The target is a response regulator transcription factor from Comamonas.

Target sequence: MGNHLVIVDMALLKQSNAQDGWQQYFDGLHVLVLSAHMSDAEGQLVLSKGACGYAHTHLSNDALVLIVNSIDTGAIWLGRSLLQRMLQDIEQRLPVITESDWARLLSVREKEVARLASTGHSNAEIAQQLLITERTVRAHLSSVFEKLHVDDRLKLALKVHGIQR

Starting minibinder sequence: MRILERHYIFSAPGSENRLRLVPVEVGGEVVYVLRPAEYEPEEILRVPHLAIDDADNAEAIELARQVYSRLFGREPEVEVVRRRVR

All structures and binding outcomes described here are computed, not measured.

## Design 1: Arg46→His and Arg70→Asn

The predicted effect of the binder mutations Arg46→His and Arg70→Asn is a large decrease in binding. In the starting design, Arg70 forms a salt bridge with target Glu91 and hydrogen-bonds to the backbone of target Leu87, while Arg46 only grazes target Thr73. The variant cannot be placed reliably, but short, neutral asparagine is unlikely to replace those bonds. The starting design remains the parent sequence, which changes only when a design improves on it.

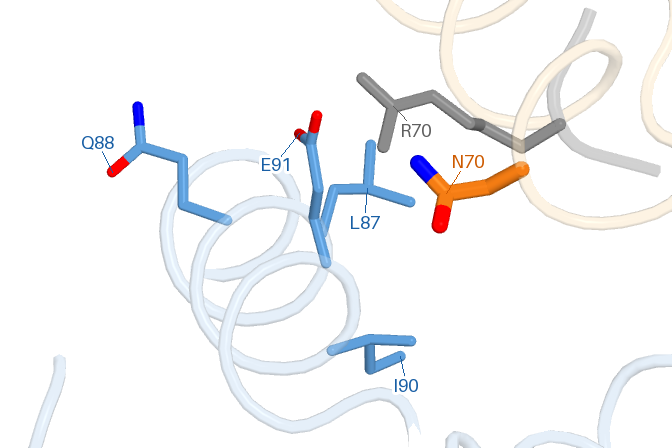
Arg70→Asn near target Leu87 and Glu91, with the old side chain gray, the new one orange and target residues blue. Throughout, dashed lines are the polar contacts of just the one model drawn; the discussion ignores those that don't recur across predictions.

## Design 2: Ala55→Pro and Phe72→Tyr

The Ala55→Pro, Phe72→Tyr variant seems, in the model, to bind far less strongly than the parent sequence. Binder Ala55 originally rests against target Arg80, and Phe72 against target Leu154. Proline may strain its loop, or tyrosine's hydroxyl may suit a nonpolar contact poorly; without a dependable pose, both are guesses.

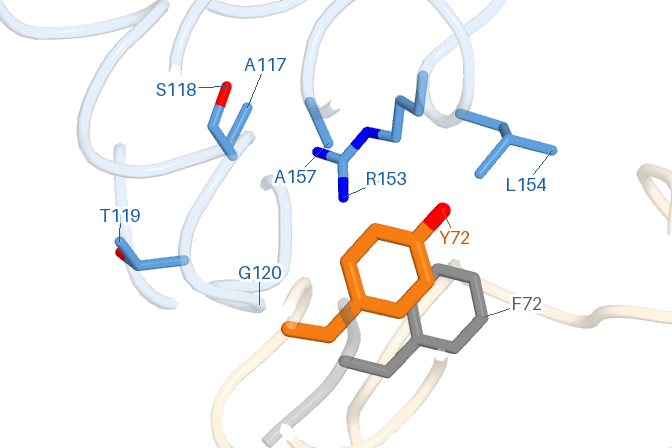
Phe72→Tyr near target Gly120, Leu154 and Ala157.

## Design 3: Pro48→Gln and Ile52→Gln

For Pro48→Gln with Ile52→Gln, the computed verdict is strongly destabilizing for binding. In the parent sequence, Pro48 touches target Lys155, and the strand residue Ile52 lies against target Arg80 and Leu83. Polar glutamines plausibly spoil this packing, although their placement is uncertain.

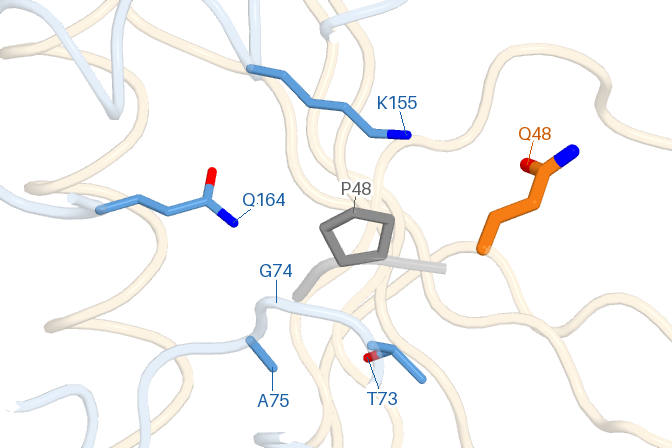
Pro48→Gln, overlaid on the earlier pose, near target Ala75 and Lys155.

## Design 4: Pro36→Gly and His49→Ala

The Pro36→Gly, His49→Ala variant shows improved predicted binding and becomes the parent sequence. Binder position 49 gives up a hydrogen bond to target Ser70 but keeps its backbone pairing with target Ile76, and the alanine settles against target Leu154 and Lys155. Gly36 loses proline's contact with target Leu154, which binder Leu34 now touches. Smaller residues may let the strands fit more closely, but neither mutation can be credited alone.

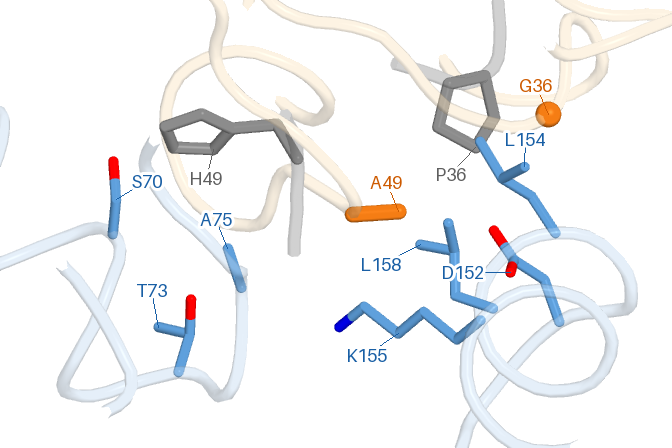
His49→Ala and Pro36→Gly near target Ser70, Asp152, Leu154 and Lys155.

## Design 5: Pro48→Val and Leu63→Phe

With Pro48→Val and Leu63→Phe, predicted binding decreases. In the parent sequence, Pro48 now lies against target Ser70 and Ala75, while the helical Leu63 meets target Arg80, Leu83 and Gln84. No trustworthy pose emerges, so a loosened loop and a crowded phenyl ring are only possibilities.

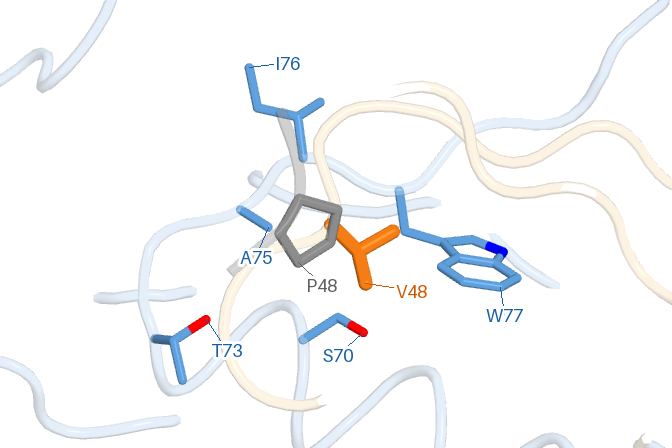
Pro48→Val near target Ser70 and Ala75.

## Design 6: Val47→Ala and Val67→Leu

The Val47→Ala, Val67→Leu variant appears in the model to bind more strongly, and both mutations are carried forward. Binder loop position 47 still touches target Thr73. On the binder's second helix, Leu67 keeps valine's contact with target Leu87 and also reaches target Leu158, which binder Leu71 relinquishes. The longer side chain may fill this hydrophobic patch better.

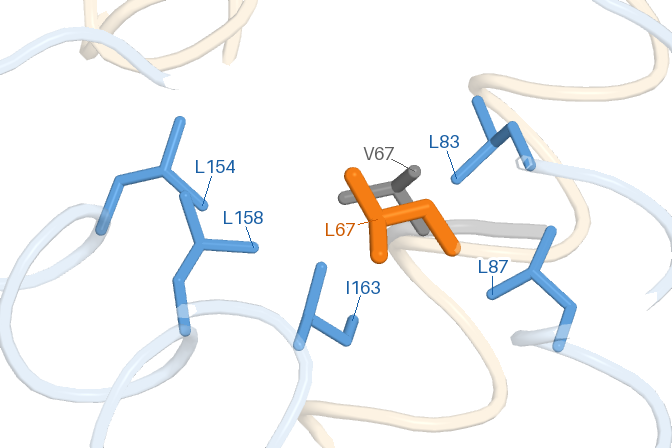
Val67→Leu near target Leu83, Leu87 and Leu158.

## Design 7: Ala47→Val

The reversion Ala47→Val is computed to destabilize binding, so alanine stays. Both residues touch target Thr73, and the contacts do not explain the difference. The comparison does show that alanine itself helps when Leu67 is present.

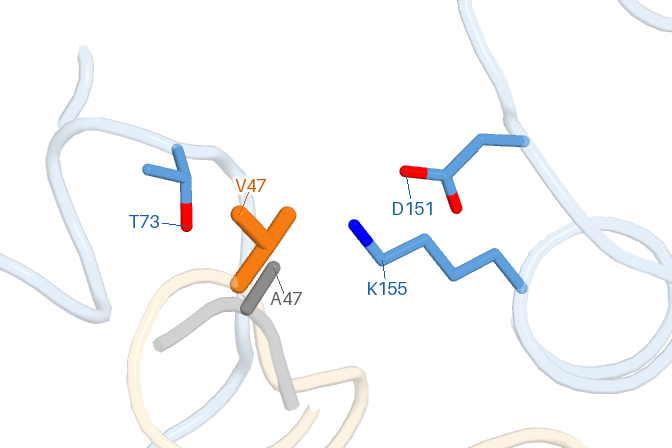
Ala47→Val near target Thr73, Asp151 and Lys155.

## Design 8: Val31→Tyr

The Val31→Tyr variant shows better predicted binding and becomes the parent sequence. From the binder's third strand, valine contacts target Leu66 and Trp77; tyrosine keeps both and extends to target Ala63. Its broad ring probably covers this nonpolar surface more fully.

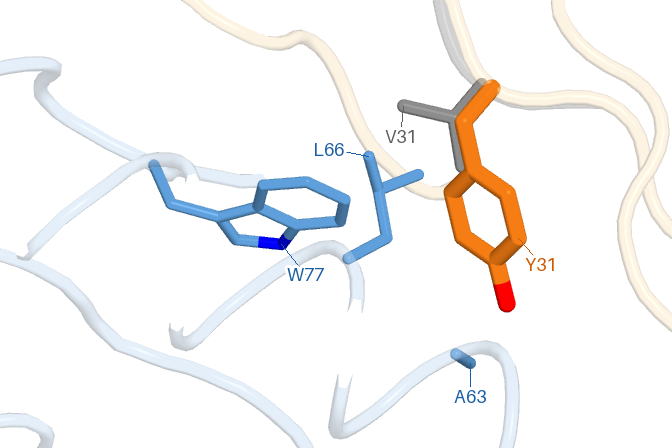
Val31→Tyr near target Ala63, Leu66 and Trp77.

## Design 9: Ala55→Gln and Arg70→Met

Ala55→Gln with Arg70→Met brings a large decrease in predicted binding. Binder Met70 lies against target Leu87, Ile90 and Glu91 but cannot form arginine's salt bridge. Gln55 loses alanine's contact with target Arg80, and binder Asp53 and Asp54 lose backbone hydrogen bonds to that same arginine. The added packing apparently cannot repay these losses.

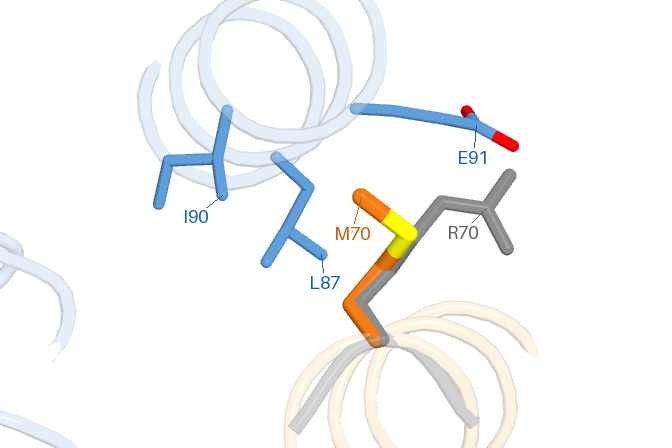
Arg70→Met near target Leu87, Ile90 and Glu91.

## Design 10: Ala47→Asp and Pro48→Thr

The Ala47→Asp, Pro48→Thr variant seems, by prediction, to bind less strongly than the parent sequence. These binder loop positions let go of target Thr73, Ser70 and Ala75 and find no lasting replacements. The binder also shifts, taking its Tyr31 off target Ala63 and Leu66. Compact, nonpolar residues may suit this loop better.

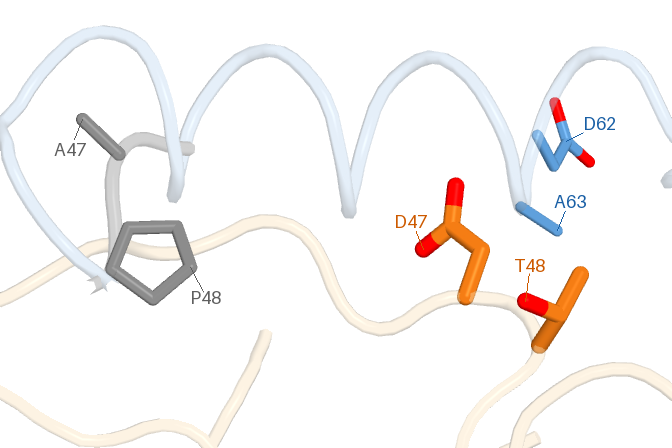
Ala47→Asp and Pro48→Thr, with the old binder overlaid on the new pose and target Asp62 and Ala63 drawn.

## Design 11: Ala49→Tyr and Asp53→Glu

For Ala49→Tyr with Asp53→Glu, the computed verdict is severely destabilizing for binding. Binder Glu53 preserves aspartate's contacts, including the hydrogen bond to target Trp77. Tyr49 even adds a hydrogen bond to target Asp151 and touches target Asp152. These gains do not explain the result, though fitting a large ring here may carry a cost.

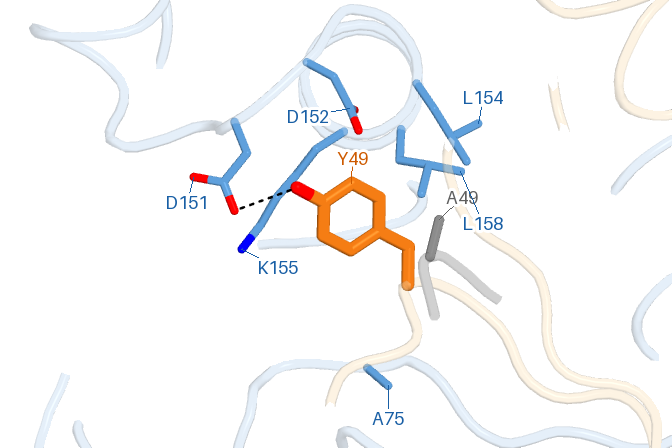
Ala49→Tyr near target Asp151, Asp152, Leu154 and Lys155.

## Design 12: Leu71→His

The Leu71→His variant shows greatly reduced predicted binding. Leucine, on the binder's second helix, sits against target Ala157 and His161. Histidine instead meets target Leu94, Pro95 and Ile97 in a shifted pose, where binder Leu19 and Leu34 leave target Leu154. This suggests that Leu71 is a hydrophobic anchor that a polar ring replaces poorly.

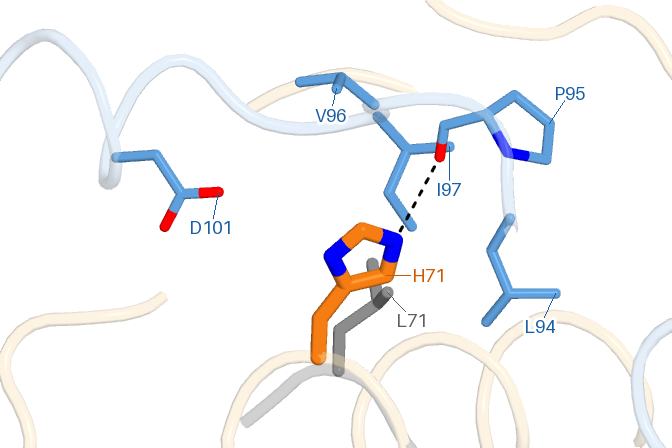
Leu71→His, with the old binder overlaid on the new pose, near target Leu94, Pro95 and Ile97.

## Design 13: Tyr31→Leu and Glu59→Gln

The predicted effect of Tyr31→Leu with Glu59→Gln is a steep drop in binding. The pose moves, and binder Leu31 retains target Trp77 but loses Ala63 and Leu66. Binder Gln59 hydrogen-bonds to target Arg80 where glutamate forms a salt bridge. Either the reduced packing or the missing charge could be responsible.

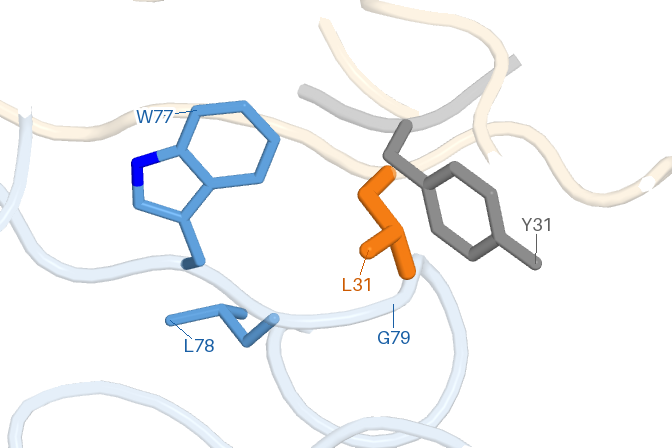
Tyr31→Leu, with the old binder overlaid on the new pose, near target Trp77.

## Design 14: Tyr31→Met

In the model, Tyr31→Met appears to bind far less strongly than the parent sequence. Methionine reaches target Ala63 and Trp77 but misses Leu66. Valine and leucine also cover only part of this patch, which suggests that tyrosine's advantage lies in spanning it.

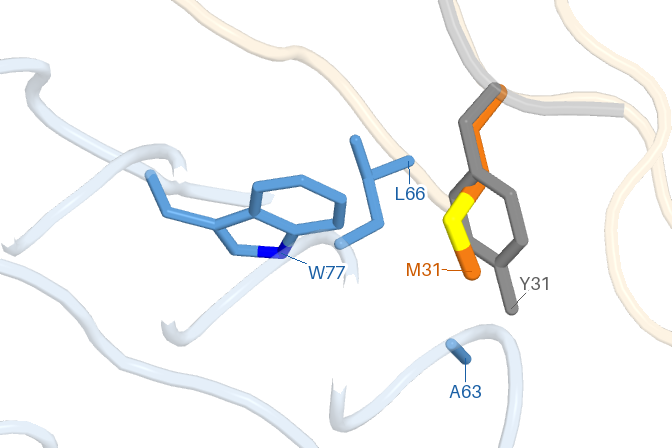
Tyr31→Met near target Ala63, Leu66 and Trp77.

## Design 15: Ala49→Phe

Ala49→Phe is computed to be destabilizing for binding. Phenylalanine keeps alanine's contacts and adds target Leu158, but binder Leu34, Tyr39 and Pro48 lose contacts with target Leu154, Asp151 and Ala75, respectively. Bulk here may disturb the surrounding fit, consistent with the histidine and tyrosine designs.

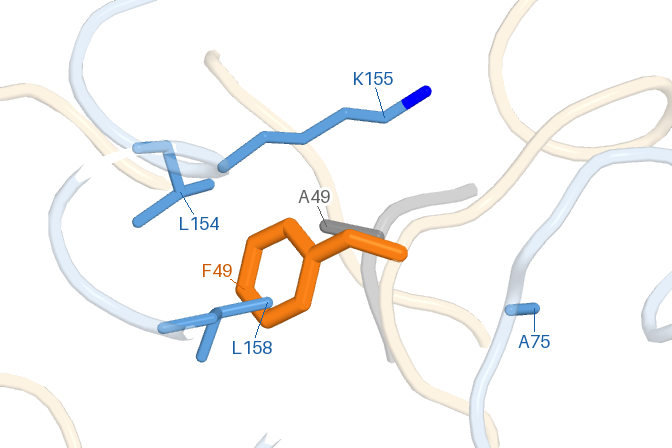
Ala49→Phe near target Ala75, Leu154, Lys155 and Leu158.

## What the predictions favor

Design 8 is the best overall, with far better predicted binding than the start and a confidently modelled interface. It carries Val31→Tyr, Pro36→Gly, Val47→Ala, His49→Ala and Val67→Leu.

Final sequence: MRILERHYIFSAPGSENRLRLVPVEVGGEVYYVLRGAEYEPEEILRAPALAIDDADNAEAIELARQLYSRLFGREPEVEVVRRRVR

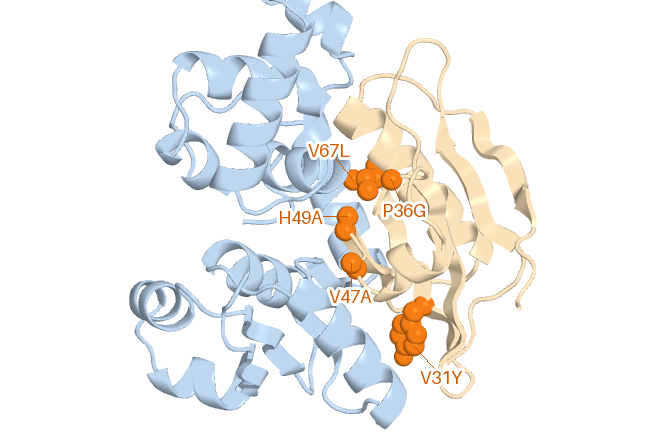
The final complex, with the target pale blue, the binder pale orange and side chains that differ from the start as orange spheres.

The predictions favor a binder strand, residues 49 to 53, whose backbone pairs with target Ile76, Leu78 and Arg80. Around it, they favor small alanines at binder positions 47 and 49, and a broad tyrosine at 31 spanning target Ala63, Leu66 and Trp77. Binder leucines at 63, 67 and 71 cover the nonpolar surface formed by target Leu83, Leu87, Ala157 and Leu158. Complementary charges complete the interface: binder Asp54 and Glu59 face target Arg80, and binder Arg70 faces target Glu91.

Single mutations argue against valine at binder position 47, phenylalanine at 49, methionine at 31 and histidine at 71. Paired mutations suggest, less directly, keeping Pro48 and the salt bridges. A larger side chain appears worthwhile only where it adds contact without unsettling the fit around it.